Side-chain substitutions in a minibinder for the acetolactate synthase small subunit

The starting design was a helical minibinder of 92 residues, modeled against the acetolactate synthase small subunit from Bacillota. Its third helix lay across a target helix and the neighboring strands, with the first two helices adding contacts of their own. All structures here were computed rather than measured, so every effect on binding should be read as a prediction.

Target sequence: MNRAVLSLLVSNHFGVLTRVTNLFSQRGFNIASLAVGETENENYSRITITTSGDAASVNQIKLQLDKLEDVKIVQEIPDEQLFIREVMLVKVAPRPAQMEAFEKCVEDFNGRTQIIEDGCCIVEMTDTPASVNYFLEELREYHIKEISRTGGAALQLSTETVY

Starting binder sequence: GELERIIAGFQRQYAEVARELSRIQVNGATAEEIQAFVEEILELIRAIVAVGEETGSRTLFQIVLPLLAIFVAANNLLDEGEERERRERQHQ

Predicted structure:
Amino acid sequence: MNRAVLSLLVSNHFGVLTRVTNLFSQRGFNIASLAVGETENENYSRITITTSGDAASVNQIKLQLDKLEDVKIVQEIPDEQLFIREVMLVKVAPRPAQMEAFEKCVEDFNGRTQIIEDGCCIVEMTDTPASVNYFLEELREYHIKEISRTGGAALQLSTETVY
Amino acid sequence: GELERIIAGFQRQYAEVARELSRIQVNGATAEEIQAFVEEILELIRAIVAVGEETGSRTLFQIVLPLLAIFVAANNLLDEGEERERRERQHQ
């Protein structure tokens, strides 16, 4: 399926949050994930949106975002220039008999483990959303207790800065 | 002070919302349950924004940002749940 990644630069004003929320609640927008954080400039935040819609849907999203007062820039990042990463944390409780296979699985995906106690741990993986999705599928047999995902944060592989 | 109590209340609500998203992701939920959850998130966002506009609190702004991501994740689960239910009815 077509997948597009949009990078938005927004002013840190409360008004923009309501308007963006209302836009994303509309039907017909295929928003697969959203990640947000402050930028190197404390007056702006970056919102990264991953969509699964076709080119027409992506264009409509871009046009509507560009009309919002506090959305300063809307950039679609081409696939060949996309650098995207997501953090996933999964609380798991593998059975004792599964522990060796579980540890190998985590190692194979370059994940990290924080032990809690009593056969329970948190696994962290930082990679592309696609790799994170594959890892999550591999974890399903190990008694998942909790999941926390950030969504993908992205920048364009370019020397230019998006203001 | 009163603002600090309000902020702490919103932080607790944020934590509850984040836990509920995880419960739905792990255990599943009906489309009706997920829709109610999406509406709860929207109401929380609006409440925090209203107080944030009056106070200018940066802490409240930092609470709303990740709520937007949770809202999108919950809305995506709702779409997936409705699609699954539609296919099951057609298959039966």

Along helix 3, binder F61 rested against target N12, H13, F14 and L17, while binder L68, A69 and V72 gathered around target L34. Binder F71 covered target T21, F24 and S25. Helix 2 met target F14 through V49 and E53, and S22 in helix 1 hydrogen-bonded to the backbone of target I147. Each variant was compared with the reference, meaning the best design up to that point.

The first variant changed Q to L at position 25, and the predicted effect was neutral. This helix 1 glutamine had only grazed target I147, whereas leucine packed against it. The added hydrophobic contact brought no evident benefit, and the start remained the reference.

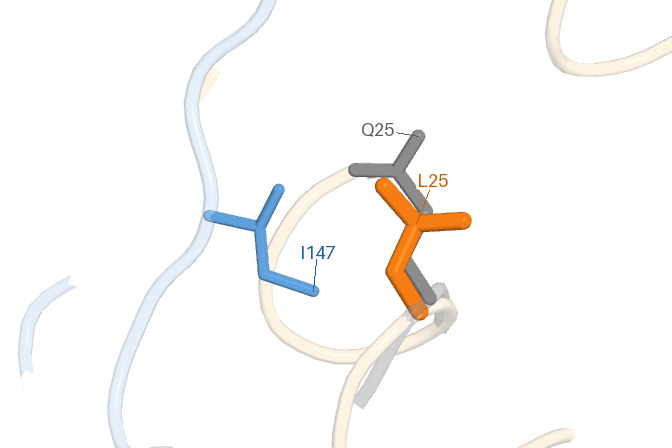
Q to L at position 25 beside target I147, with the old side chain in gray, the new one in orange and target residues in blue. Throughout, dashed lines are the polar contacts of just the one model drawn; the text counts only contacts that most of the models share.

Changing R to N at position 58 left predicted binding about the same. The arginine, in helix 3, had brushed target E42, and the shorter asparagine made no lasting contact. That marginal approach between opposite charges apparently contributed little.

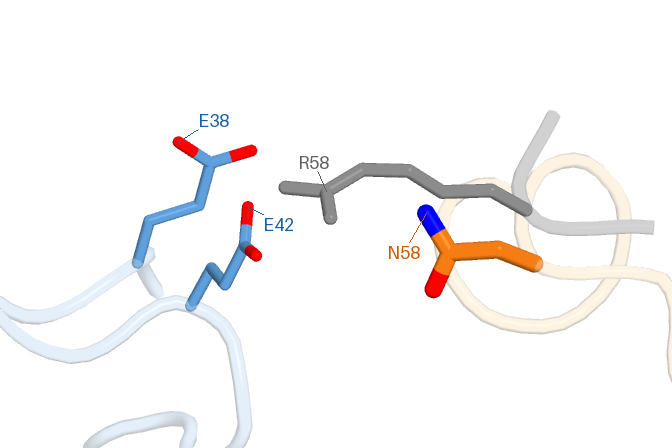
R to N at position 58, with target E38 and E42.

The next variant combined R to P at position 46 with L to E at position 68, and was expected to be a much weaker binder. Binder R46 had lightly touched target N22, and L68 had packed against target T21 and L34. The variant could not be placed reliably on the target. Proline may have disrupted helix 2, and glutamate may have put a charge in nonpolar surroundings, but their effects could not be separated.

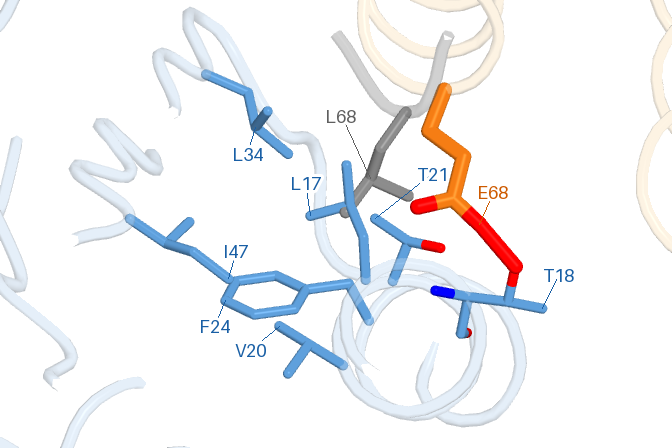
L to E at position 68, among target residues including T21 and L34.

With R to K at position 58, the predicted effect was negligible. Lysine preserved the positive charge but lost the faint contact with target E42. Together with the asparagine result, this suggested that the starting design depended little on this side chain.

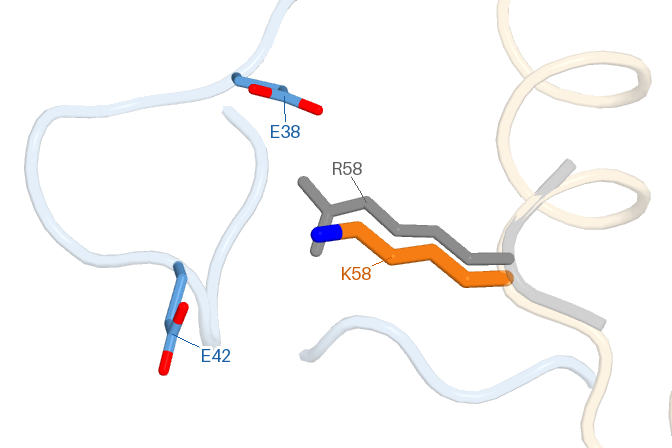
R to K at position 58, near target E38 and E42.

Pairing L to I at position 65 with A to W at position 69 had a strongly negative predicted effect. Isoleucine still met target V36. Where alanine had sat against target L34, tryptophan hydrogen-bonded to that residue's backbone and reached target R149, T150 and G151. Binder N76 gained a hydrogen bond to the backbone of target I31, while binder V26 lost target E146. These contacts did not readily explain the decline. The bulky ring may have shifted the fit, or isoleucine, which branches close to the backbone, may have suited the helix less well.

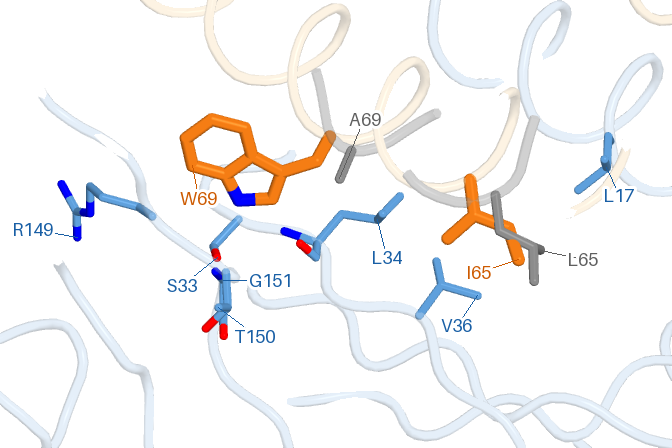
L to I at position 65 and A to W at position 69, with target L34, V36 and R149 to G151.

A variant carrying L to R at position 68 and A to L at position 69 was expected to be a far weaker binder. Both original residues had leaned on target L34, and no dependable bound arrangement emerged once they were replaced. A buried charge at 68 and crowding at 69 were both plausible causes.

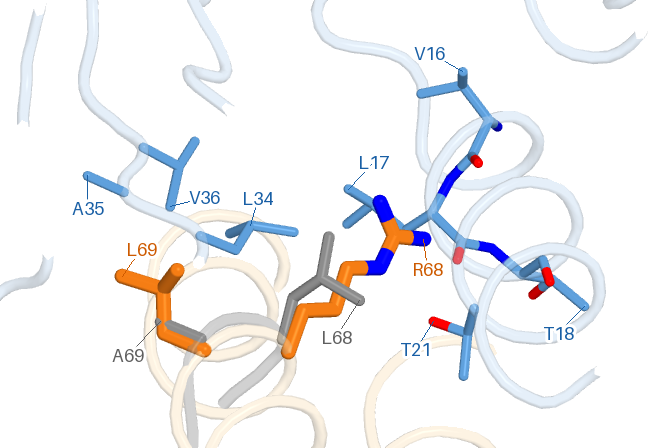
L to R at position 68 and A to L at position 69, overlaid on the reference pose near target T21, L34 and V36.

For V to L at position 72, the predicted effect was negative. Valine had fitted against target I31, S33 and L34; leucine kept I31 and L34 but traded S33 for F24. Binder L65 also picked up target L17, and binder V26 lost target E146. The longer side chain may have nudged the binder into a less favorable position, a risk even when a substitution preserves the chemistry.

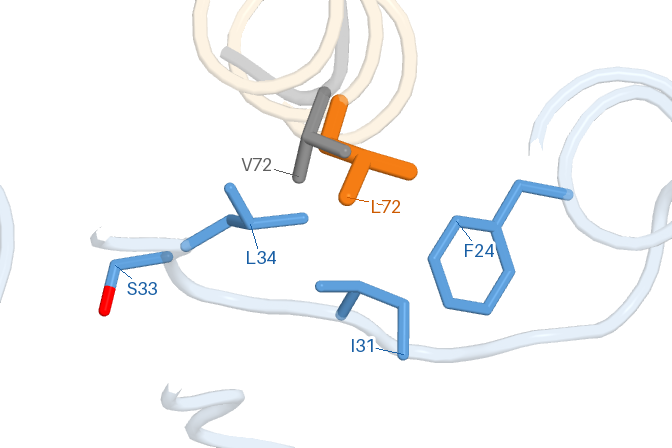
V to L at position 72, with target F24, I31, S33 and L34.

Substituting Q to R at position 25 together with R to A at position 58 made no appreciable difference to predicted binding. Binder R25 packed against target I147 and R149, where repulsion between the arginines may have offset the closer fit. Alanine at 58 gave up the slight contact with target E42. The starting design was still the reference.

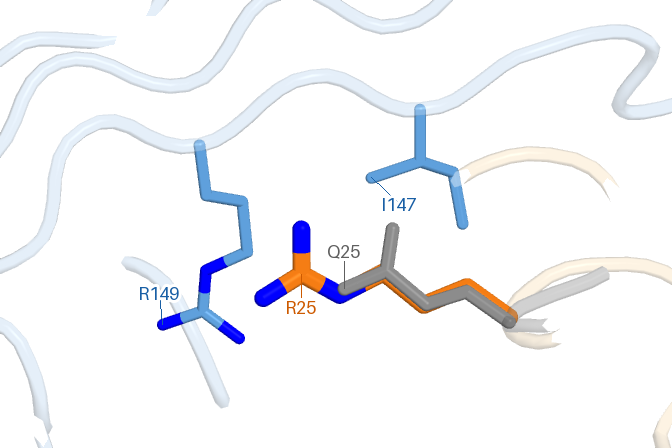
Q to R at position 25, beside target I147 and R149.

The variant with G to I at position 52 was expected to be a much weaker binder. This helix 2 glycine had just touched target F14, and with isoleucine the binder found no convincing placement. Because glycine has only a hydrogen for a side chain, it probably left room that the target's ring needed.

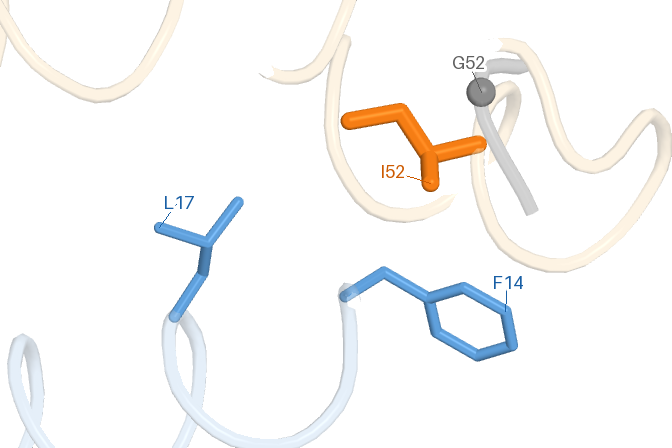
G to I at position 52, facing target F14 and L17.

Changing I to Q at position 45 had a positive predicted effect. Isoleucine in helix 2 had scarcely reached target T21, whereas glutamine packed against it and formed a hydrogen bond. Binder V64 also gained contact with target F14. The amide likely helped by giving the threonine a polar partner, which a hydrocarbon side chain cannot do. This variant became the reference.

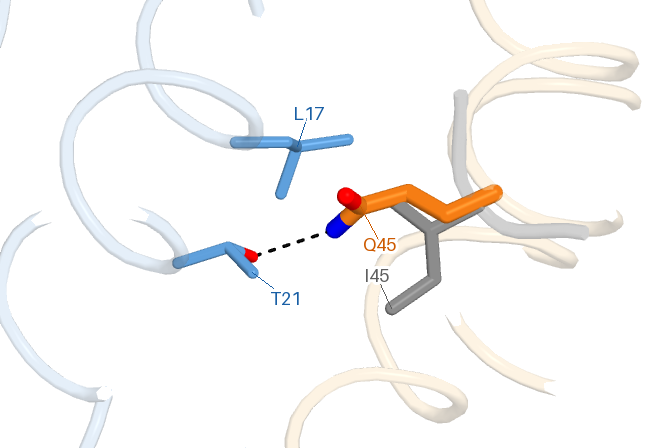
I to Q at position 45, with target L17 and T21.

On that background, Q to F at position 62 and V to A at position 64 gave what was expected to be a stronger binder. Phenylalanine lay against target E38, which glutamine had only skimmed. Alanine withdrew from valine's contacts with target F14 and L17, keeping just a light touch on L17, and binder L68 lost target T21. The ring may have covered the glutamate's nonpolar stem, or alanine may have favored the helix, but neither was tested alone. Both were carried into the new reference.

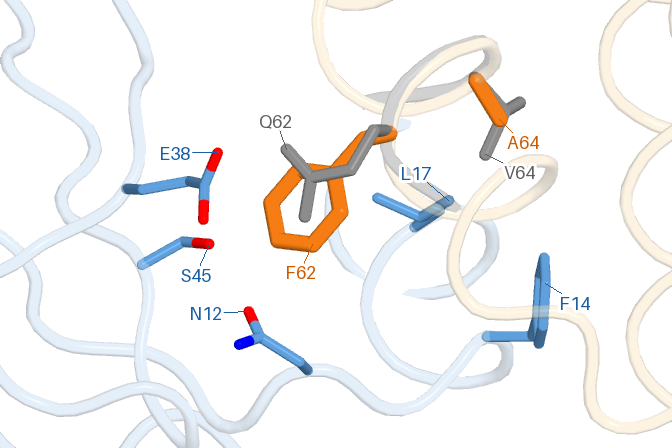
Q to F at position 62 and V to A at position 64, with target residues including F14, L17 and E38.

Next came F to V at position 61 with L to I at position 68, and the predicted effect was sharply negative. Valine retained target N12 and F14 but lost H13 and L17. Isoleucine kept leucine's contacts with target L17 and L34 and added V20. A salt bridge that binder R58 had by then formed with target E38 disappeared. Losing the broad aromatic surface was a plausible cause, although the altered branching at 68 could also have mattered.

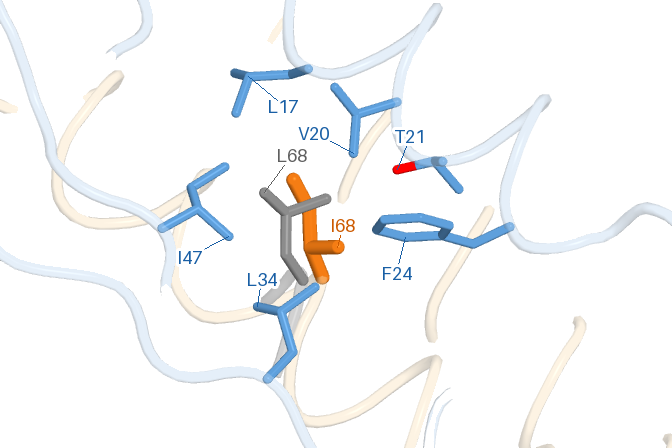
L to I at position 68, among target residues including L17, V20 and L34.

With R to K at position 19 and L to F at position 68, the design was expected to be a far weaker binder. Lysine lost a glancing contact between helix 1 and target E146. Phenylalanine added target V20, T21 and I47 to leucine's partners, while binder F71 lost target T21. Elsewhere, binder V49 reached target L17, and binder D79 and E82 formed salt bridges with target R27. Such gains did not account for the outcome; one possibility was that the ring was too large to sit comfortably.

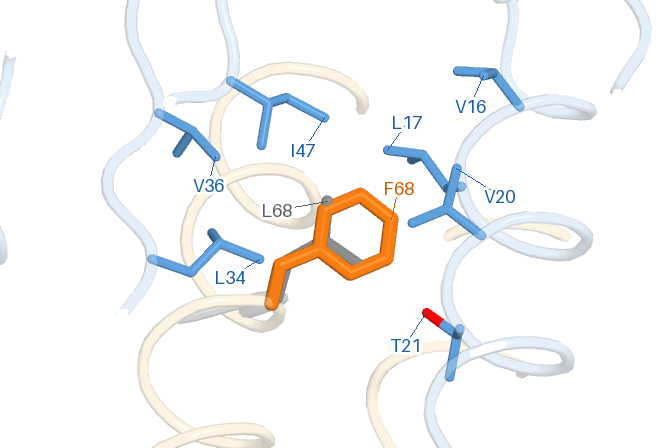
L to F at position 68, with target L17, V20, T21, L34 and I47.

The predicted effect of F to W at position 71 plus N to W at position 76 was neutral. Binder W71 covered target T21, F24 and S25, as phenylalanine had. In the reference, N76 hydrogen-bonded to the backbone of target I31 and A32, and W76 packed against those residues instead. Binder Q45 also lost its packing against target T21. Gains and losses may have balanced, and neither substitution was kept.

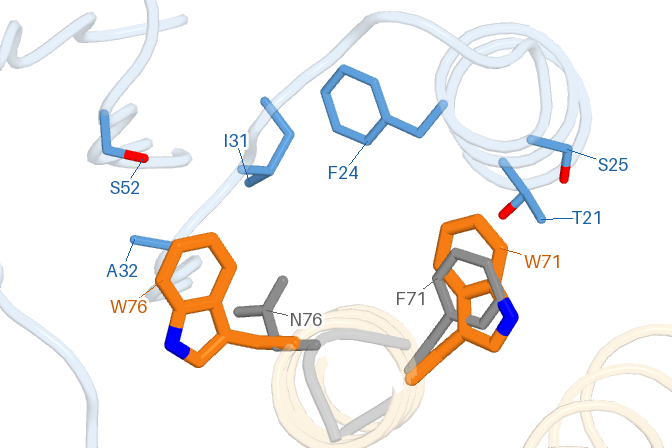
F to W at position 71 and N to W at position 76, with target T21, F24, S25, I31 and A32.

Combining E to A at position 32 with N to L at position 75 had a positive predicted effect. Binder position 32, in helix 2, made no persistent target contact with either side chain. In helix 3, asparagine had grazed target F24, whereas leucine lay against target R27. Binder L78 joined it there, and binder D79 and E82 formed salt bridges with the same arginine. Nonpolar packing along its stem and acids at its charged tip offered a likely explanation, though a contribution from position 32 could not be excluded. Both substitutions were retained.

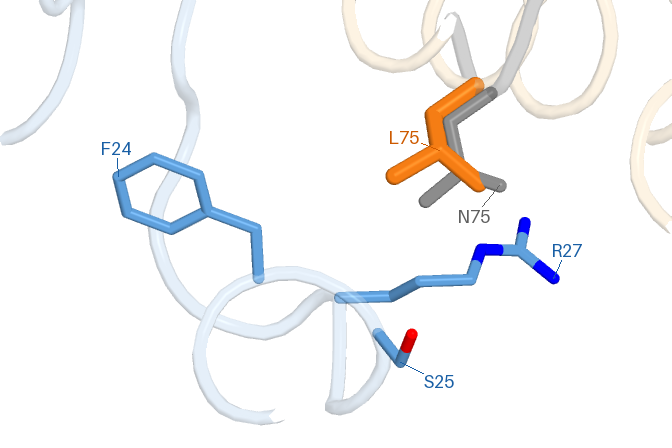
N to L at position 75, with target F24, S25 and R27.

That variant was the best overall and was expected to be a much stronger binder than the start. It carried E to A at position 32, I to Q at 45, Q to F at 62, V to A at 64 and N to L at 75.

Final binder sequence: GELERIIAGFQRQYAEVARELSRIQVNGATAAEIQAFVEEILELQRAIVAVGEETGSRTLFFIALPLLAIFVAALNLLDEGEERERRERQHQ

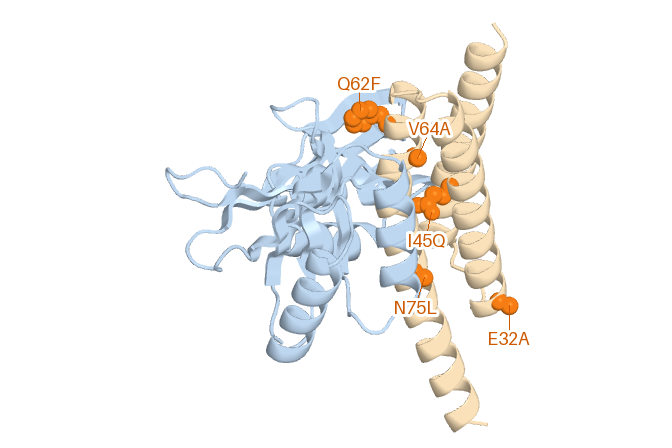
The final complex, with the target in pale blue, the binder in pale orange and side chains that differ from the start as orange spheres.

For this target, the predictions favored a closely fitted hydrophobic face on binder helix 3. Aromatic residues at 61 and 71 covered the regions around target F14 and F24, while leucine at 68, alanine at 69 and valine at 72 surrounded target L34. Around that center, they favored glutamine at 45 as a hydrogen-bond partner for target T21, phenylalanine at 62 together with alanine at 64, and leucines at 75 and 78 with acids at 79 and 82 around target R27. Binder S22 and N76 supplied hydrogen bonds to the target backbone, and positions 25 and 58 tolerated the substitutions tried in the starting design.

The predictions disfavored extra bulk at binder positions 52 and 72. Every variant that replaced L68 or enlarged A69 also fared much worse, although each carried a second substitution. The favored pattern kept charge and added bulk out of the center and matched the target's polar side chains around it.